# Reading a minibinder's interface with a viral ribonuclease H

The starting design was a 68-residue helical minibinder set against ribonuclease H from Vapseptimavirus VAP7.

Target sequence: MKLQKPLKIYTDGSSNPHKGKAAGWSVVFPFEKPFIMYGHLAPPSTNIVSETLAVVLALEVSAKKGMHTIIYADCDFAKKALYEWRRKWERNGYPTKNRELILRLFKAFDEHPCAEIRWVKGHAGHKYNEMADLYAKYGRDKTILPNSNATLRYFEDVPSVDQFVQNM

Starting binder sequence: MKYKGMTFEEILKLNDPELAEEVMKIVEKVKEEMKGMGEEEKEKKKEEIREKLMIILAQIVLEIHDED

Predicted structure:
């Protein structure tokens, strides 16, 4: 019988207070050739929104794989929402701030067959945390990457989704 | 995995041709809708479709990950 390692995913978000509070998000799959999803959130946005969305996307993408999944997040809002605050909110009402995102988080978590969220301290030198931070900033700033970005490494020299969308 | 030289559309067709056909129909519909939009609205629409395409690509990567 094959032993299966859990699927590990690293997530982060970033906001830029100097550019009208745009934000970016990232989802890093730490394969031998890493695969990275990342994107932009138009202002106004926040670190909480971008970091939570990254966790949501990690859950939504990984649900069909059917594996034990561990999602590492740089802040603990999503973890606290799922594990500490959810029951209270269900009894007493959800907060009005970020309500749609919170509901999407709960739906994605419930539909995932076996996921857990773990907190990882940012800037602790962990390779994939640093990678998640970097690409969240690229998404925030809409940085145009050269042809060999992390999304392409898994597919070796294949144009990224960015190039496809840009040419639309 | 050996997808060298393939476009995003070609990778999608190789892995799930029925999904690829659906995705391309949606892309063409979005392109038509954007013709009537201002630049800010177009950018928002492109960001929305980019997110959906990134999810699809990631799901394909996860399905073939066993080769690692």
């Amino acid at each position: 019988m094959k032993l299966q390692k859990p699927l590990k995913i690293y997530t982060d978000g970033s906001s830029n207070p100097h550019k009208g509070k745009a934000a970016g998000w990232s989802v890093v799959f730490p394969f031998e050739k890493p695969f990275i999803m990342y994107g932009h959130l138009a202002p106004p946005s926040t670190n909480i929104v971008s970091e939570t969305l990254a966790v949501v996307l990690a859950l939504e993408v990984s649900a069909k794989k059917g594996m034990h999944t561990i999602i590492y997040a740089d802040c603990d809002f999503a973890k606290k929402a799922l594990y500490e605050w959810r029951r209270k909110w269900e009894r007493n009402g959800y907060p009005t701030k970020n309500r749609e995102l919170i509901l999407r988080l709960f739906k994605a978590f419930d539909e995932h067959p076996c996921a857990e969220i773990r907190w990882v301290k940012g800037h602790a030198g962990h390779k994939y945390n640093e990678m998640a931070d970097l690409y969240a900033k690229y998404g925030r700033d809409k940085t145009i990457l050269p042809n060999s970005n992390a999304t392409l490494r898994y597919f070796e020299d294949v144009p990224s989704v960015d190039q496809f969308v840009q040419n639309m | 995995m050996k997808y060298k030289g393939m476009t995003f559309e070609e990778i999608l067709k190789l892995n799930d041709p029925e999904l690829a056909e659906e995705v391309m129909k949606i892309v063409e519909k979005v392109k038509e809708e954007m013709k009537g939009m201002g630049e800010e609205e177009k950018e928002k629409k492109k960001e929305e479709i980019r997110e959906k395409l990134m999810i699809i690509l990631a799901q394909i990567v996860l399905e073939i990950h066993d080769e690692d």

The binder's third helix lay across a largely nonpolar surface that included target Phe35, Met37, Val61 and Phe155, and the tail beyond it reached target Phe29 and Phe31. All three binder helices gathered around the target's C-terminal stretch, which presented Val161, Phe164 and Met168.

All structures and outcomes here came from computer predictions of the interface, and none was measured. Each candidate carried one binder mutation and was compared with the baseline, the best design up to that point.

## The end of the third helix and the tail

The first candidate, Leu57→Met, altered a binder residue that rested against target Phe35 and Phe155. Predicted binding was unchanged, and leucine stayed. Methionine kept target Phe155 and exchanged Phe35 for Val161, apparently an even trade between nonpolar contacts.

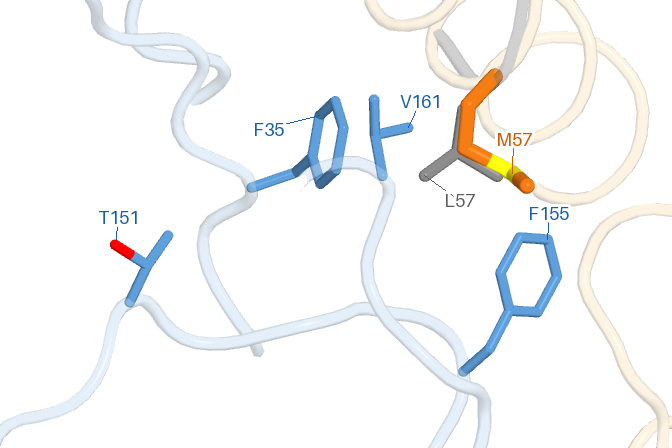
Leu57→Met, with the old side chain in gray, the new one in orange, and target Phe35, Phe155 and Val161 in blue. Here and below, any dashes link polar atoms that lie close in one sampled model; only those that persist from model to model count as bonds in the text.

Leu62→Gln changed a tail residue nestled among target Leu7, Phe29, Phe31, Val61 and Ser62, with a backbone hydrogen bond to target Lys65. The mutation was predicted to be severely damaging and was dropped. The binder could no longer be placed reliably, so no new contacts could be read. The pocket probably depended on leucine's shape and oily surface, and glutamine matches neither.

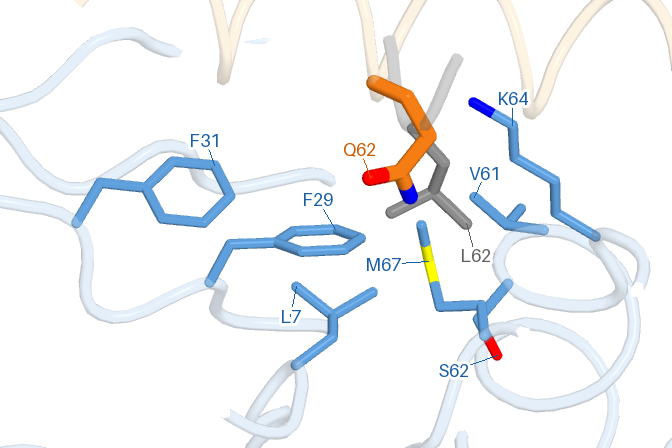
Leu62→Gln among target Leu7, Phe29, Phe31 and Val61.

At the binder's tip, Asp68→Glu lengthened an acidic side chain that only grazed target Tyr154. The candidate ranked level with the baseline and was not kept. Glutamate made the same glancing contact, suggesting that this position contributed little. Small changes elsewhere, including loss of the binder Leu62 backbone hydrogen bond, had no clear net effect.

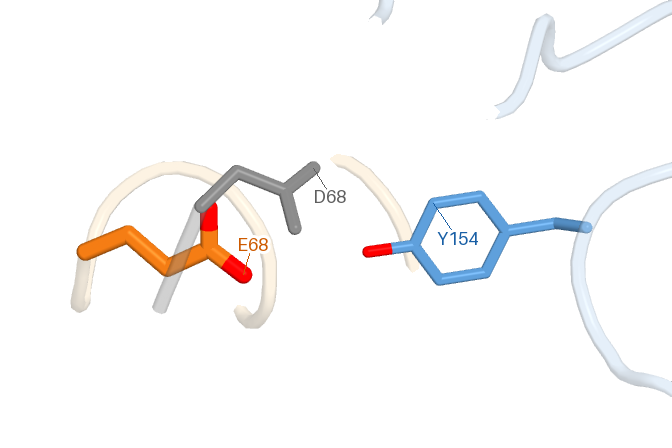
Asp68→Glu near target Tyr154, with the old binder superimposed on the new pose.

Ala58→Glu replaced a methyl group that faced target Phe35, Met37 and Val61. By the model, this candidate was far less likely to bind, and alanine remained. No dependable arrangement of the complex emerged. Glutamate probably needed more room than the site offered, and burying its charge would mean shedding water with little in return.

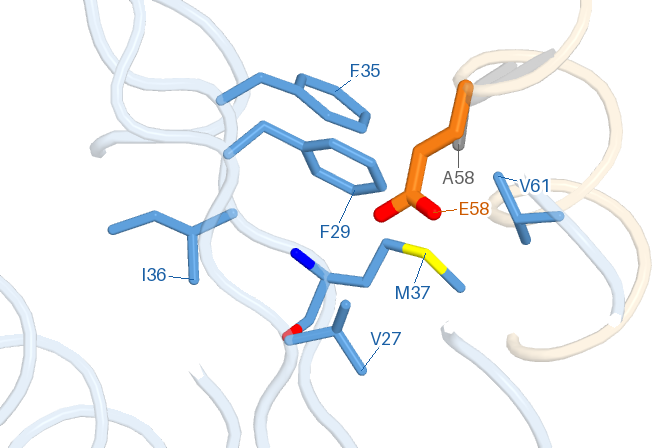
Ala58→Glu, overlaid on the earlier design's pose, beside target Phe35, Met37 and Val61.

## The target's C-terminal stretch and aromatic patches

In the second helix, Val30→Trp enlarged a residue touching target Met168. Predicted binding improved, and this candidate became the baseline. Tryptophan met the same methionine and found no new partner. Its broad ring may have covered that side chain more fully, although the contacts alone did not establish the reason.

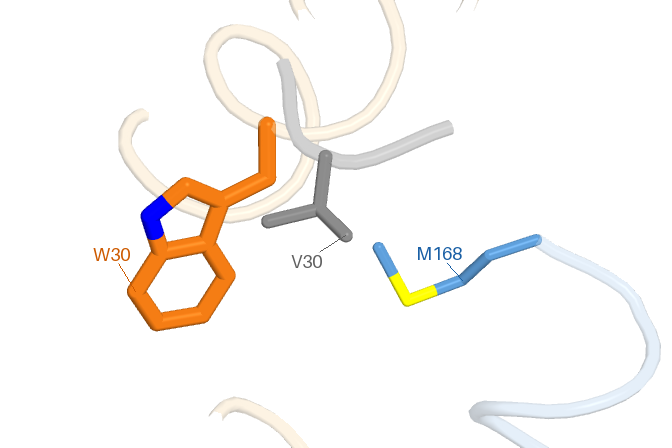
Val30→Trp beside target Met168.

Binder Val61 lay against target Phe35, Tyr154 and Phe155, and Val61→Leu extended it by one carbon. The change was predicted to be tolerated, without benefit, so valine was retained. Leucine touched target Val158 in place of the aromatic residues, seemingly moving the contact without broadening it.

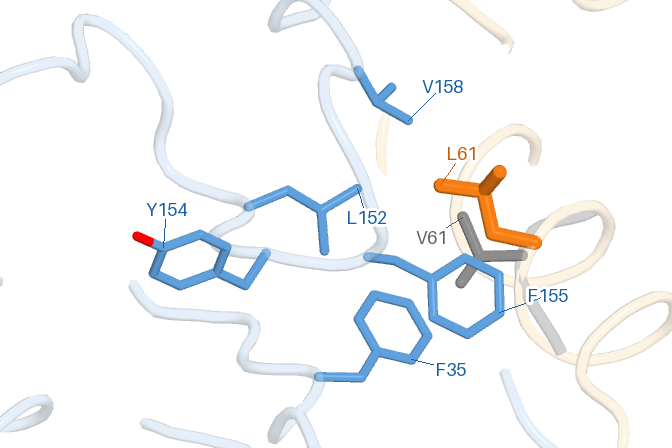
Binder Val61→Leu with target Phe35, Tyr154, Phe155 and Val158.

Lys31→Leu removed the charge from another second-helix neighbor of target Met168. The ranking hardly moved, and the baseline stood. The binder settled differently, with Leu31 against target Val161 and binder Glu9 reaching target Phe164 and Asn167. Binder Val27 and Met34 meanwhile left target Met168, so gains and losses may have cancelled.

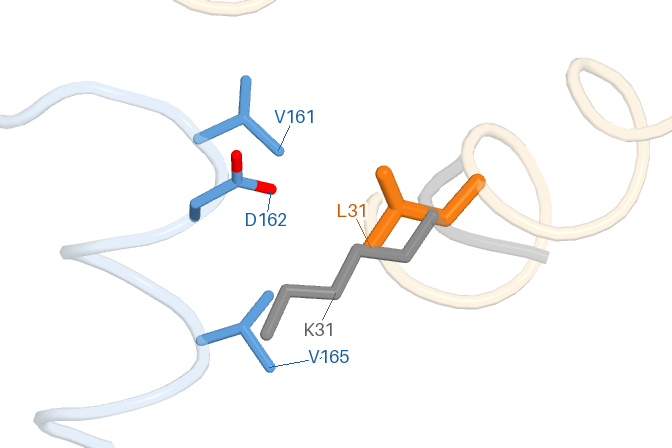
Lys31→Leu near target Val161, Asp162 and Val165, with the old binder superimposed on the new pose.

Leu62→Arg returned to the tail, where leucine now contacted target Phe29, Phe31, Val61, Ser62 and Lys65. Predicted binding fell sharply, and the mutation was discarded. The model found no convincing placement for the binder. A long, positively charged side chain was presumably a poor match for a mostly nonpolar pocket that fitted leucine.

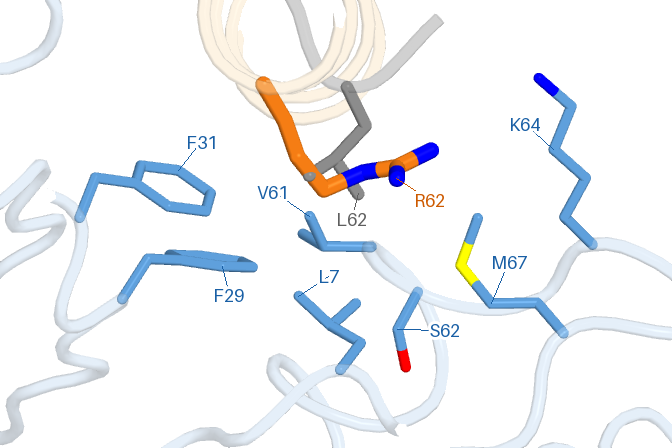
Leu62→Arg among target Phe29, Phe31, Val61 and Ser62.

Leu53→Ala shortened a third-helix side chain that leaned on target Val161 and Phe164. This candidate ranked lower and was set aside. Alanine still touched both residues, and binder Glu9 also reached target Phe164. A methyl group probably filled the space less completely than leucine, since a side chain can keep its neighbors while burying less of their surface.

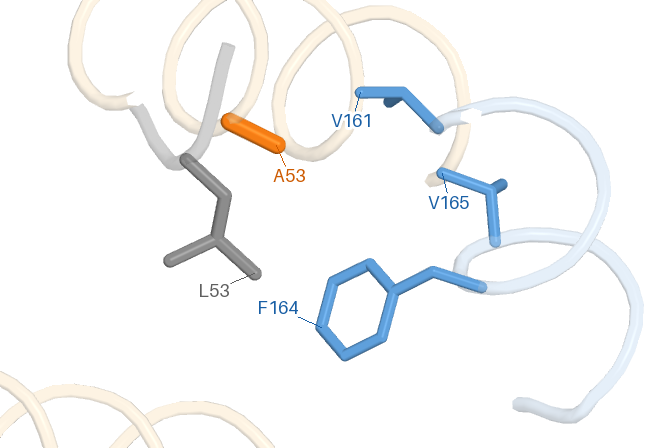
Leu53→Ala facing target Val161, Phe164 and Val165.

Leu62→Asp put a short, acidic residue where leucine met target Phe29, Phe31, Val61, Ser62 and Lys65. It ranked far below the baseline, which was kept, and the binder's position became too uncertain to interpret. Despite the nearby target lysine, aspartate probably left the pocket underfilled while pressing a charge against its nonpolar walls.

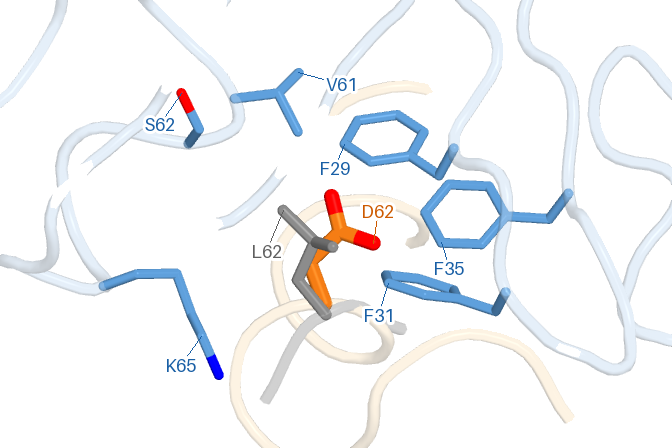
Leu62→Asp, overlaid on the earlier design's pose, with target Phe29, Phe31, Val61 and Lys65.

Further along the tail, His65→Asn replaced a ring touching target Phe31 with a small amide. Predicted binding was about the same, and the mutation was not adopted. Asparagine preserved the contact, and binder Val61 also reached target Phe31. The histidine ring itself therefore seemed dispensable.

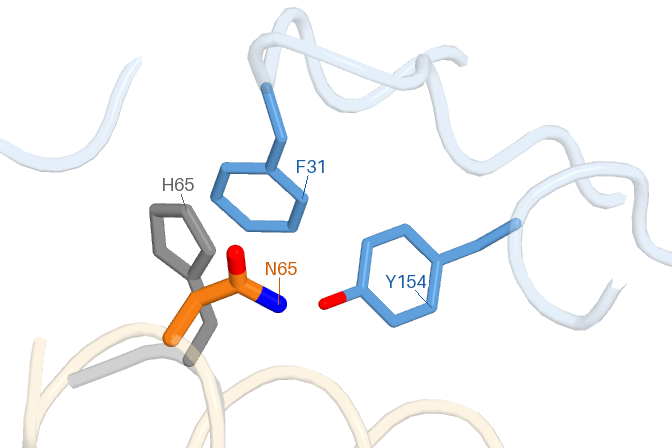
His65→Asn beside target Phe31 and Tyr154.

Leu53→Lys introduced a flexible, charged side chain where leucine bridged target Val161 and Phe164. The model judged this candidate less likely to bind, so leucine stayed. Lysine kept only target Phe164, and the binder moved, separating its Met24 from target Phe164 and its Lys31 and Met34 from target Met168. Together with the alanine result, this suggested that the position needed both bulk and nonpolar character.

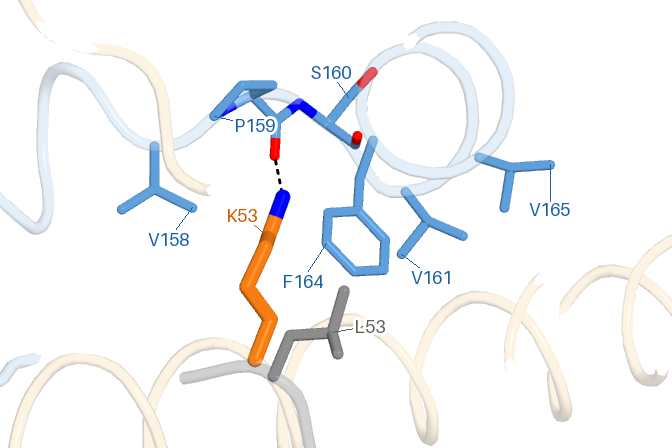
Leu53→Lys near target Val161, Phe164 and Val165.

## The polar edge and the tail

Glu51→Arg reversed the charge of a binder residue that touched target Leu57 and formed a salt bridge with target Arg104. The reversal was predicted to be neutral and was not carried forward. Arginine gave up both partners and lay against target Trp25, while binder Glu47 gained a hydrogen bond to the backbone of target Ala42. These contacts may have compensated, or the salt bridge may have been worth little, as is common where water competes for the charges.

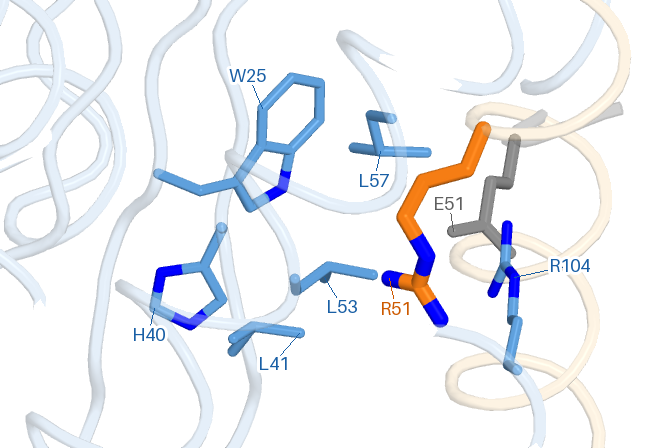
Glu51→Arg with target Trp25, Leu57 and Arg104.

His65→Pro placed a residue with a constrained backbone at the tail's contact with target Phe31. It was predicted to be advantageous and joined Trp30 in the baseline. Proline kept that contact, and neighboring binder Ile64 now reached target Leu7, Lys65 and Met67. Binder Leu62 lost target Val61, and binder Asp66 lost its salt bridge with target Lys65. Because asparagine had made no difference here, the gain plausibly came from proline steering the tail into a better-fitting shape.

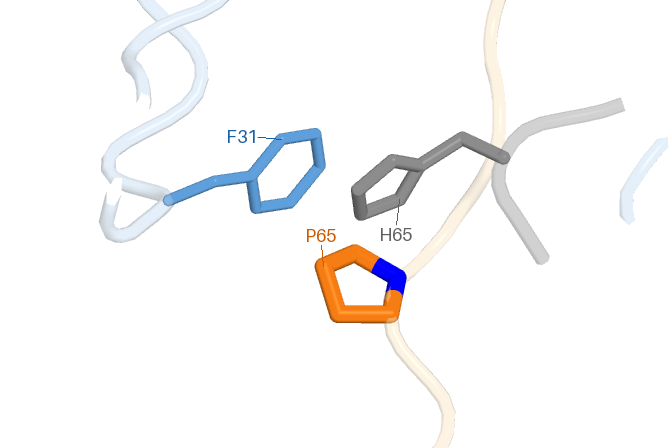
His65→Pro beside target Phe31, with the old binder superimposed on the new pose.

Leu62→Ile exchanged leucine for its isomer at a site now lined by target Phe29, Phe31, Phe35 and Lys65. Predicted binding was greatly reduced, and the baseline kept leucine. The modelled complex was too uncertain to supply contacts. Isoleucine is similarly nonpolar but branches closer to the backbone, which suggested that this pocket selected for shape as well as chemistry.

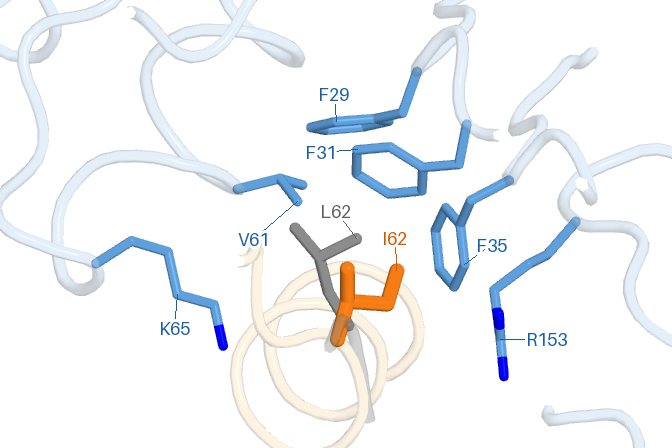
Leu62→Ile, overlaid on the earlier design's pose, among target Phe29, Phe31, Phe35 and Lys65.

## The target loop around Phe155

Met54→Val put a short, branched side chain in the third helix, where methionine reached target Trp25, Met37 and Leu152. The candidate ranked higher and became the baseline. Valine engaged a different patch, made of target Phe155, Val158 and Val161. Binder Arg50 gained a hydrogen bond to the backbone of target Phe155, binder Phe8 met target Ser160, and binder Lys46 touched target Met168 as binder Trp30 lost it. The smaller residue may have let the target loop lie closer to the helix.

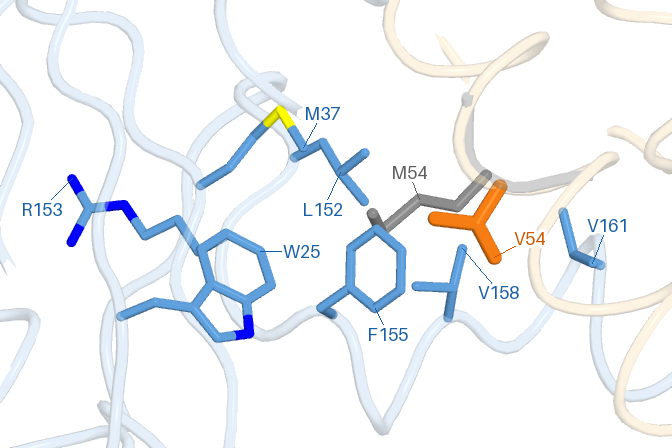
Met54→Val with target Trp25, Met37, Phe155, Val158 and Val161.

In the first helix, Ile11→Tyr enlarged a residue that just brushed target Ser160. By the model, binding became much less likely, and isoleucine was retained. Tyrosine met target Pro159 and the binder repositioned. Although some contacts formed elsewhere, those just acquired by binder Phe8, Lys46 and Arg50 disappeared. The bulky ring probably disturbed the fit along the loop, so a light contact need not mean spare room.

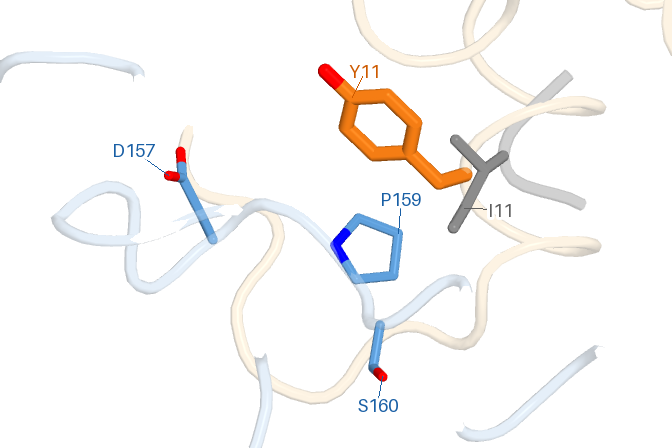
Ile11→Tyr near target Asp157, Pro159 and Ser160.

Val61→Trp brought a large aromatic ring to a binder position that by now touched only target Phe35. Predicted binding improved, and the mutation was kept. Tryptophan held target Phe35 while extending to Arg153, Phe155 and Val158. Binder Ala58 also gained target Phe155, and binder Leu62 regained target Val61. The ring appeared to span a surface that leucine had not, although leucine had been tried on an earlier baseline.

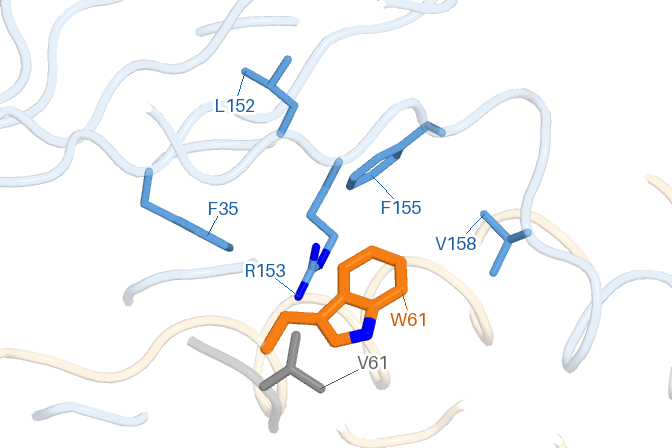
Binder Val61→Trp among target Phe35, Arg153, Phe155 and Val158.

## The whole interface

The best design combined Val30→Trp, Met54→Val, Val61→Trp and His65→Pro. It ranked far higher than the starting design, and its interface was predicted with confidence.

Final binder sequence: MKYKGMTFEEILKLNDPELAEEVMKIVEKWKEEMKGMGEEEKEKKKEEIREKLVIILAQIWLEIPDED

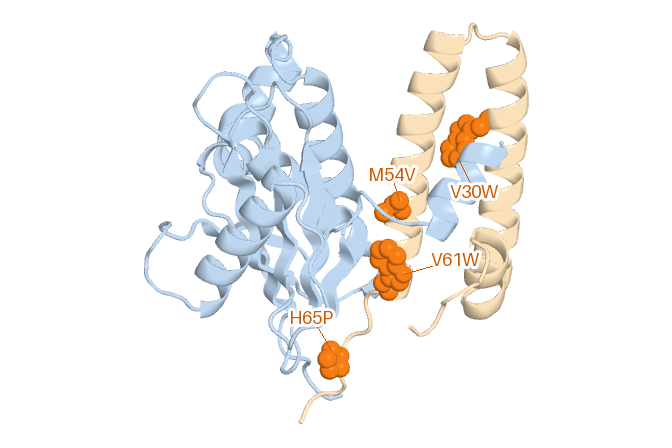
The final complex, with the target in pale blue, the binder in pale orange and the side chains that differ from the start as orange spheres.

The predictions favored a closely fitted nonpolar face along the binder's third helix and tail. Position 62 called for leucine in the pocket formed by target Phe29, Phe31 and Phe35. Small alanine suited position 58, and leucine at 53 supplied bulk against target Val161 and Phe164. Around target Phe155 and Val158, the preferred pairing was compact valine at binder position 54 and broad tryptophan at 61. Proline was favored at binder position 65, beside target Phe31. Tryptophan at binder position 30 helped when introduced, but its role in the final design was unclear because it no longer contacted target Met168.

The predictions argued against glutamate at binder position 58, a small or charged residue at 53 and tyrosine at 11. They also argued against every replacement tried for binder Leu62, whether polar, charged or merely branched differently.